# Editing a nanobody against a Lactobacillus PTS subunit IIA

The target is subunit IIA of a Lactobacillus PTS sugar transporter, or possibly one domain of it. Its binding site combined a hydrophobic stretch of strands with flanking helices and loops bearing charged residues. The binder was a 126-residue nanobody, numbered sequentially here, with no antibody numbering scheme.

Target sequence: MKIEEEYLRVKISKFSELKDCVINLTRKLEPSLSREEILADIKKRDEMGDGLVSTSILIIHVIDQKIKQDTIFYITLENKISYFSVSEKNDYQLAKVILLVINPKHNLTSANHLMNFIKNK

Starting nanobody: QVQLQESGGGLVQAGGSLRLSCAASGNSISLYSMGWYRQAPGKERELVASITIDNLALYADSVKGRFTISRDNAKNTVYLQMNSLKPEDTAVYYCAAVRGGWGLRALTNPSGWNYWGQGTQVTVSS

Co-folded model of the target and the binder:
């Protein structure tokens, strides 16, 4: 199964709005997941380490066996938003978010655009 | 907390293939994101491929379509399958690990990786 990769730009001003965006994108892709299930999936994965991959880029992981189509969303934020990293014990201004929506039972292919997205301004 | 040992390097003609292995001990690789770096003489160490604890893989542009990273948690081993080798792939190849996700700097800087193997030489003759 080939992973889908999608780009979007969003206008949000705070982290709670990012959470809503993530939930909406995930539910459009996989309607069988509830808001509560998605938030729980994110929290469970974050306990293994948050997804901060640079001082301005966060990967959010929704890992769930109900996911039928593995998808990566490359999200550019029109305005930077504040994020507190518990693992780094520091505040960051996020400019980009990578949302991984993947089934842990699938054999994943490569993320063809991920490195370029991280490197581009 | 994890020790890494690479193997499988050697001399190969251009167009050939090699499979590198990175055996881990001291802890389960299921807890780590894993990466392969390489360093040619006189050059900086560069990321070749990496794979997260979620099995999401990424590759340097120079190796996309030719190299494949994989992990076998049961054997506690990470592999790099290298096909269609070119003389410019000649380097010492290093296995690296960082706990959890990729973390800060792991995809852009070698300093983002906490554990390293000793390296294995790959030489591709023309």
């Amino acid at each position: 199964m080939k992973i889908e990769e999608e780009y979007l730009r969003v206008k949000i001003s705070k982290f709670s709005e990012l959470k809503d965006c993530v939930i909406n994108l995930t539910r459009k892709l996989e309607p069988s997941l509830s808001r509560e299930e998605i938030l729980a999936d994110i929290k469970k994965r974050d306990e293994m380490g948050d997804g901060l991959v640079s001082t301005s880029i966060l990967i959010i992981h929704v890992i769930d066996q109900k996911i039928k189509q593995d998808t990566i969303f490359y999200i550019t934020l029109e305005n930077k938003i504040s994020y507190f990293s518990v693992s780094e014990k520091n505040d960051y201004q996020l400019a980009k978010v990578i949302l991984l929506v993947i089934n842990p039972k699938h054999n994943l292919t490569s993320a063809n655009h991920l490195m370029n997205f991280i490197k581009n301004k | 907390q994890v020790q890494l040992q690479e193997s499988g390097g050697g001399l190969v003609q251009a167009g050939g293939s090699l499979r590198l292995s990175c055996a881990a001990s001291g802890n389960s690789i299921s807890l780590y994101s894993m990466g392969w770096y390489r360093q040619a003489p006189g050059k900086e160490r560069e990321l070749v491929a990496s794979i997260t604890i979620d099995n999401l893989a990424l590759y340097a542009d120079s190796v996309k379509g030719r190299f494949t990273i994989s992990r076998d948690n049961a054997k506690n081993t990470v592999y790099l399958q290298m096909n269609s080798l070119k003389p410019e792939d000649t380097a010492v190849y290093y296995c690296a690990a960082v706990r959890g996700g990729w973390g800060l700097r792991a995809l852009t800087n070698p300093s983002g990786w906490n554990y390293w193997g000793q390296g294995t030489q790959v030489t591709v003759s023309s």

All structures and effects were computed, and none came from experiment. Each variant was built on the best design so far, called the parent, and compared with it. At the outset, the nanobody engaged the site mainly through its CDR2 and CDR3 loops.

## The middle of CDR3

The first edit was W to P at position 102. The variant's predicted engagement with the target faded sharply. W102 had rested against target I59 and L114, whereas proline only grazed target D50, G51 and V53. The small ring probably could not cover that hydrophobic surface.

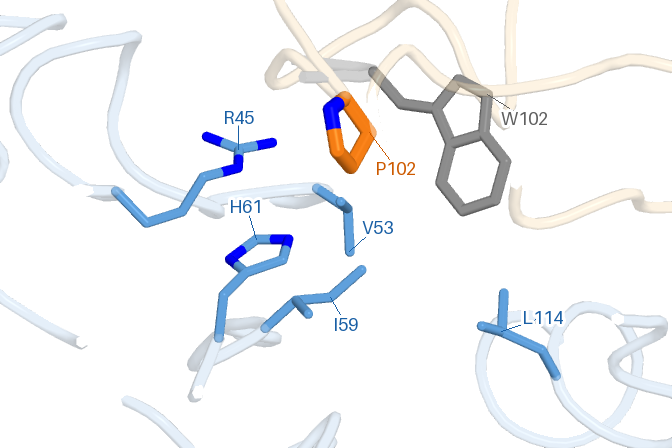
W to P at position 102 near target V53, I59 and L114, with the old side chain gray, the new one orange and target residues blue. The close-ups each come from a single predicted structure, whose polar contacts are dashed; the discussion ignores those that don't recur across predictions.

The next variant paired W to G at position 102 with G to L at position 103. It was expected to bind far less avidly than the parent. Neither new residue held a steady contact, so moving the bulk one place along did not replace the tryptophan's packing on target I59 and L114.

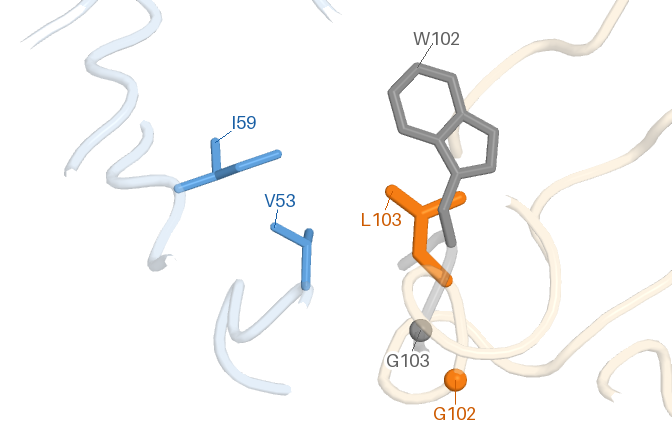
W to G at position 102 and G to L at position 103 near target V53 and I59, with the old binder overlaid on the new pose.

## CDR2 and the CDR3 glycines

With L to V at position 56 and A to W at position 57, the modelled complex seemed much more loosely bound. V56 still met target L100 but no longer packed on target A111. W57 kept the backbone hydrogen bond to A111 and added packing on target N107, L108 and T109. Extra contact did not guarantee a better fit, though neither edit could be blamed alone.

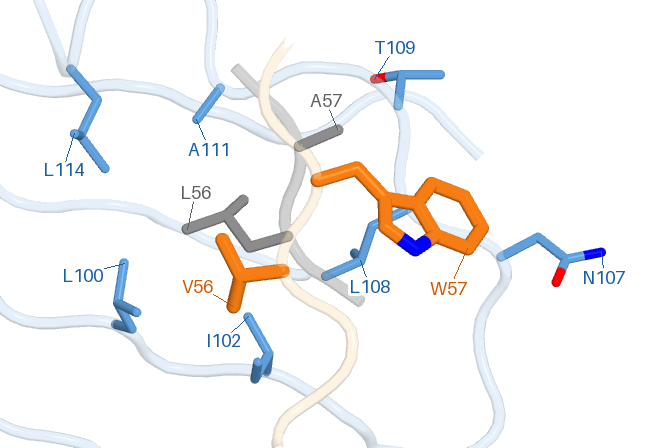
L to V at position 56 and A to W at position 57 beside target L100, L108, T109 and A111.

After G to Y at position 100 and G to W at position 101, predicted engagement fell steeply. The glycines had brushed the target around M48, but neither aromatic ring found a steady partner, and binder L107 lost its packing on target M115. The loop may have needed glycine's flexibility or small size.

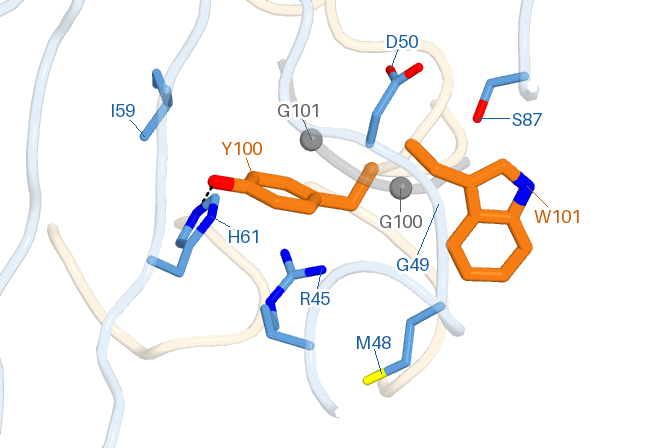
G to Y at position 100 and G to W at position 101 near target R45 and M48, with the old binder overlaid on the new pose.

The variant with D to I at position 54 was expected to bind much less avidly. D54 had formed a salt bridge with target R45 and packed against target I63. Isoleucine cannot pair with a positive charge, a plausible cause, but the variant could not be placed reliably enough to read its contacts.

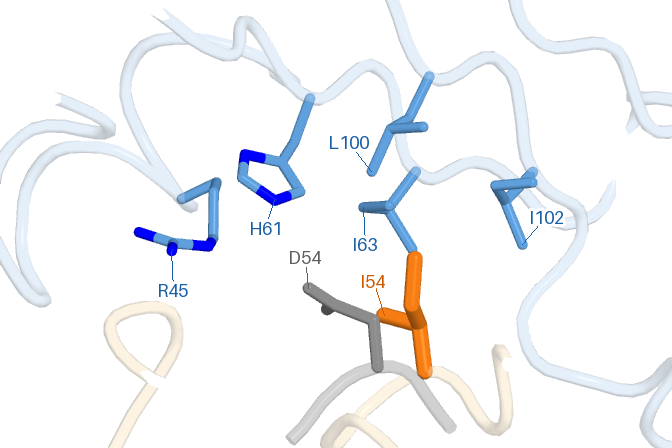
D to I at position 54 among target R45, H61 and I63.

With G to N at position 103, the modelled complex seemed far looser. Both residues only skimmed target L52 and V53, and binder L107 even gained packing on V53. The contacts did not explain the loss; a backbone preference for glycine was one possibility.

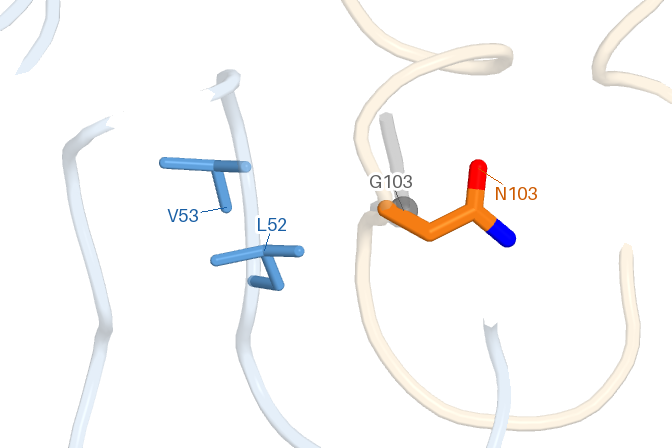
G to N at position 103 beside target L52 and V53.

## Around the target's L52 loop

Combining Y to S at position 59 with L to F at position 104 weakened predicted engagement. Serine gave up the tyrosine's packing on target S110. F104 kept the leucine's contacts with target L52, S54 and E88, adding target T55 and a backbone hydrogen bond to L52. These additions did not bring a net gain.

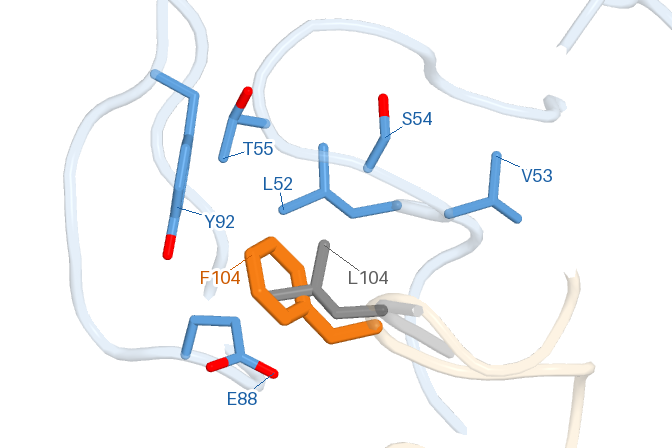
L to F at position 104 beside target L52, S54, T55 and E88.

A variant with A to V at position 57 and L to F at position 104 was also expected to bind less avidly than the parent. V57 added packing on target L108 and a backbone hydrogen bond to target T109, while F104 again lay along the target's L52 loop. The contacts offered no clear reason for the decline, and the shared phenylalanine was only a suspect.

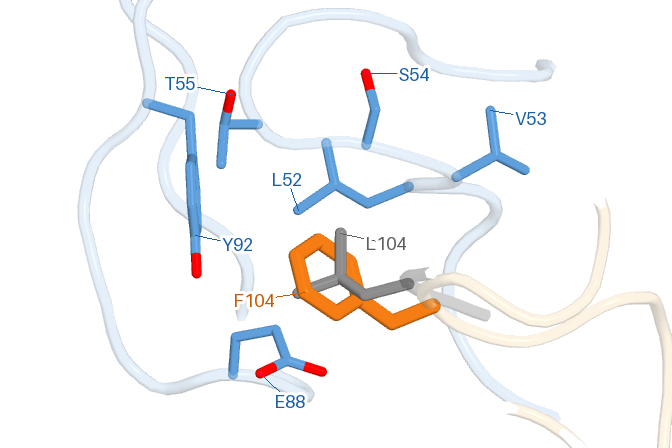
L to F at position 104, in the variant with V57, beside target L52, S54, T55 and E88.

With R to S at position 105, the modelled complex seemed much more loosely bound. Arginine and serine each made only glancing contact with target V53, leaving the result unexplained by direct contacts. Losing a positive charge near the target's acidic loop residues may have mattered.

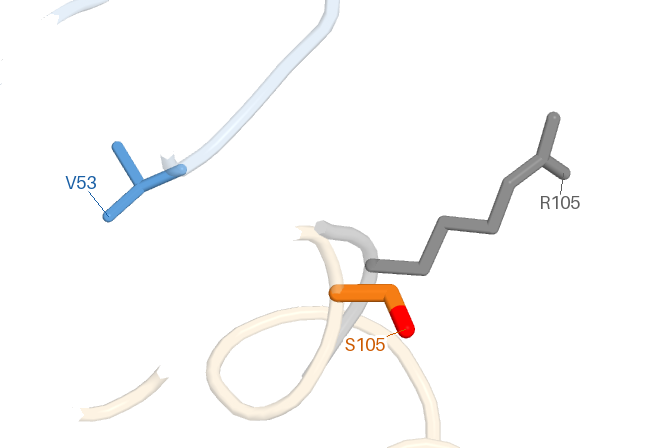
R to S at position 105 next to target V53.

The edit L to Y at position 104 intensified predicted engagement. Where leucine had lain on target L52, S54 and E88, tyrosine packed on the hydrophobic strand residues I59 and L100. Binder L58 gained packing on target A111, and binder R105 formed a salt bridge with target D50. The benefit probably came from this wider rearrangement as well as the ring itself. This variant became the parent.

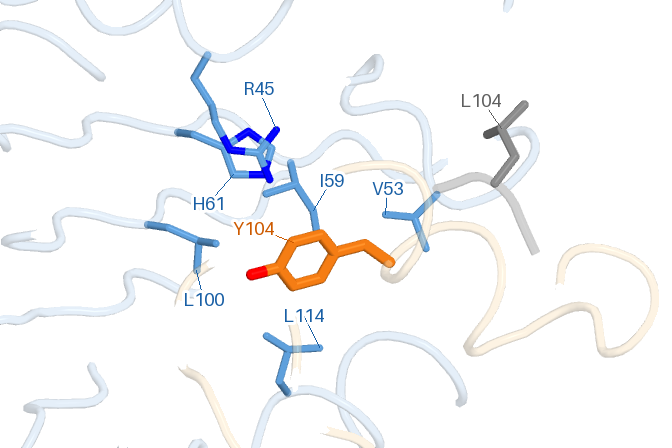
L to Y at position 104 near target I59, H61, L100 and L114, with the old binder overlaid on the new pose.

The variant with R to I at position 105 was expected to bind far less avidly than the new parent. R105 had made salt bridges with target D50 and E88, hydrogen-bonded to target S87 and the L52 backbone, and packed on target V53. Isoleucine merely brushed this region, and some CDR2 contacts disappeared too. As with serine, losing the long, positive side chain was the likely cause.

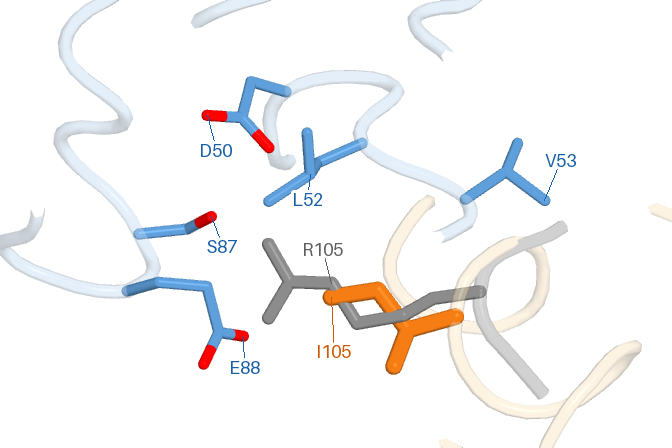
R to I at position 105 among target D50, L52, V53, S87 and E88.

## The helix bearing target M115

With L to Y at position 58, the modelled complex seemed far looser. Leucine had packed on target A111, L114 and M115, while tyrosine met only target N112 and M115. Despite gains elsewhere, binder L47 lost target M115, and binder I51 and N55 lost target L108. The larger ring may have displaced its neighbours.

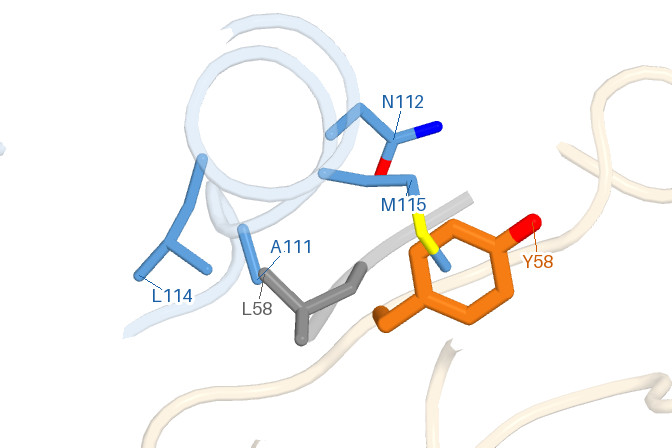
L to Y at position 58 against target A111, N112, L114 and M115.

Together, L to I at position 58 and T to S at position 108 strengthened predicted engagement. I58 retained only M115 among the leucine's target partners, while S108 settled against target V53, which threonine had just grazed. Compact side chains may have fitted more easily, but neither edit was tested alone. Both were carried forward in the new parent.

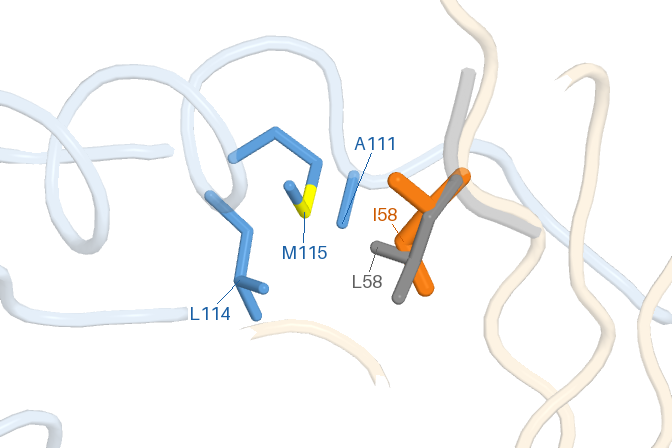
L to I at position 58 against target A111, L114 and M115.

## CDR3 between the target's strands and loops

The variant with Y to F at position 104 was expected to bind much less avidly than the parent. Y104 had packed on target I59, L100 and L114. Phenylalanine instead lay against target S54 and T55, with a backbone hydrogen bond to target L52, much as in earlier variants. Since the two side chains differ only by a hydroxyl, that group probably favored the position on the strands, although no hydrogen bond from it was identified.

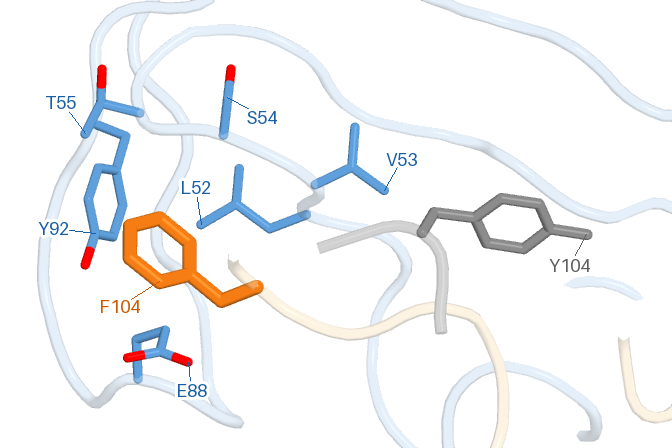
Y to F at position 104 near target L52, S54 and T55, with the old binder overlaid on the new pose.

With Y to W at position 59 and R to S at position 105, the modelled complex seemed much more loosely bound. W59 packed more fully on target S110, and S105 hydrogen-bonded to target D50. However, the arginine's salt bridge to target E88 and its contacts with target L52 and V53 were gone. The earlier single edits at 105 suggested that this loss dominated.

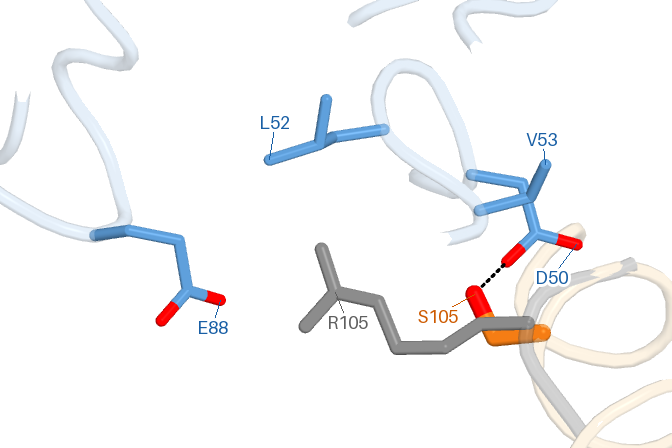
R to S at position 105 near target D50, L52, V53 and E88.

After L to D at position 107, predicted engagement faded sharply. L107 had packed on target M115, a nonpolar partner poorly suited to a charged carboxylate. That mismatch was a reasonable inference, but the variant had no trustworthy pose to confirm it.

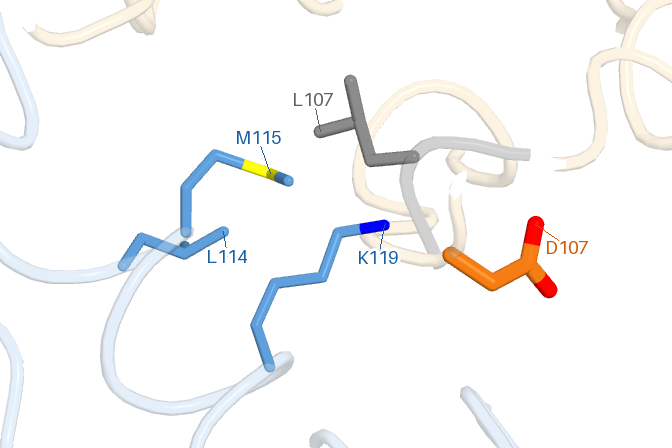
L to D at position 107 near target L114, M115 and K119, with the variant overlaid on the parent's pose.

A variant with W to Y at position 102 and Y to L at position 104 was expected to bind far less avidly than the parent. Y102 packed on target G49, as tryptophan did in this parent. L104 kept target I59 and L114 but lost target L100, and binder L56 lost target I102. Poorer coverage of the strands agreed with the earlier advantage of tyrosine over leucine, though the edit at 102 may have contributed.

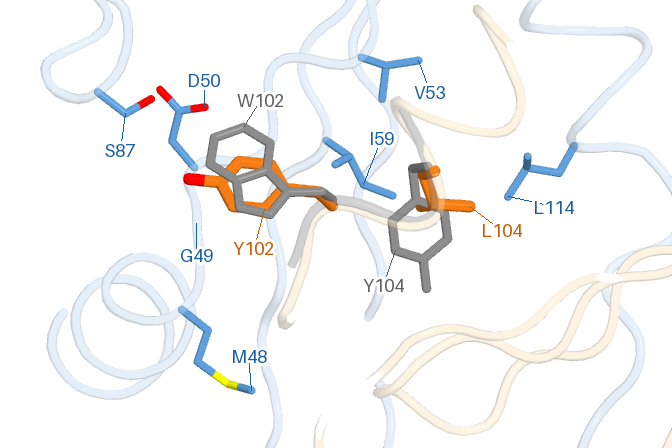
W to Y at position 102 and Y to L at position 104 near target G49, I59 and L114.

## The whole interface

The best design carried three edits: L to I at position 58, L to Y at position 104 and T to S at position 108. It was predicted to bind better than the starting nanobody, and its interface was modelled with confidence.

Final nanobody: QVQLQESGGGLVQAGGSLRLSCAASGNSISLYSMGWYRQAPGKERELVASITIDNLAIYADSVKGRFTISRDNAKNTVYLQMNSLKPEDTAVYYCAAVRGGWGYRALSNPSGWNYWGQGTQVTVSS

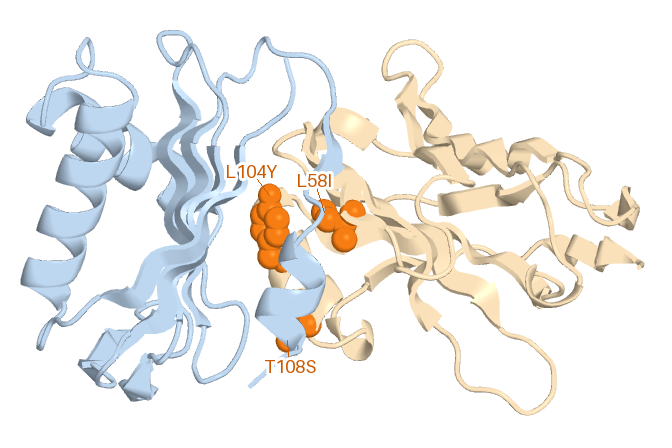
The whole final complex, with the target pale blue, the binder pale orange and side chains that differ from the start as orange spheres.

The predictions favored a tyrosine at binder position 104, covering target I59, L100 and L114, with binder L56 against target L100 and I102. They also favored complementary charges: binder D54 for target R45, and binder R105 for the acidic loops around target E88. Target M115 was best served by aliphatic side chains, supplied by binder L47, I58 and L107. Binder A57 held target T109 and A111 through backbone hydrogen bonds, and the small S108 rested on target V53.

The predictions argued against removing either charge, putting phenylalanine at binder position 104, tyrosine at 58 or aspartate at 107. Every variant that replaced binder W102 or the glycines at 100, 101 and 103 also fared worse, although most of those edits came in pairs. Added bulk and extra contacts were not enough by themselves to improve predicted binding.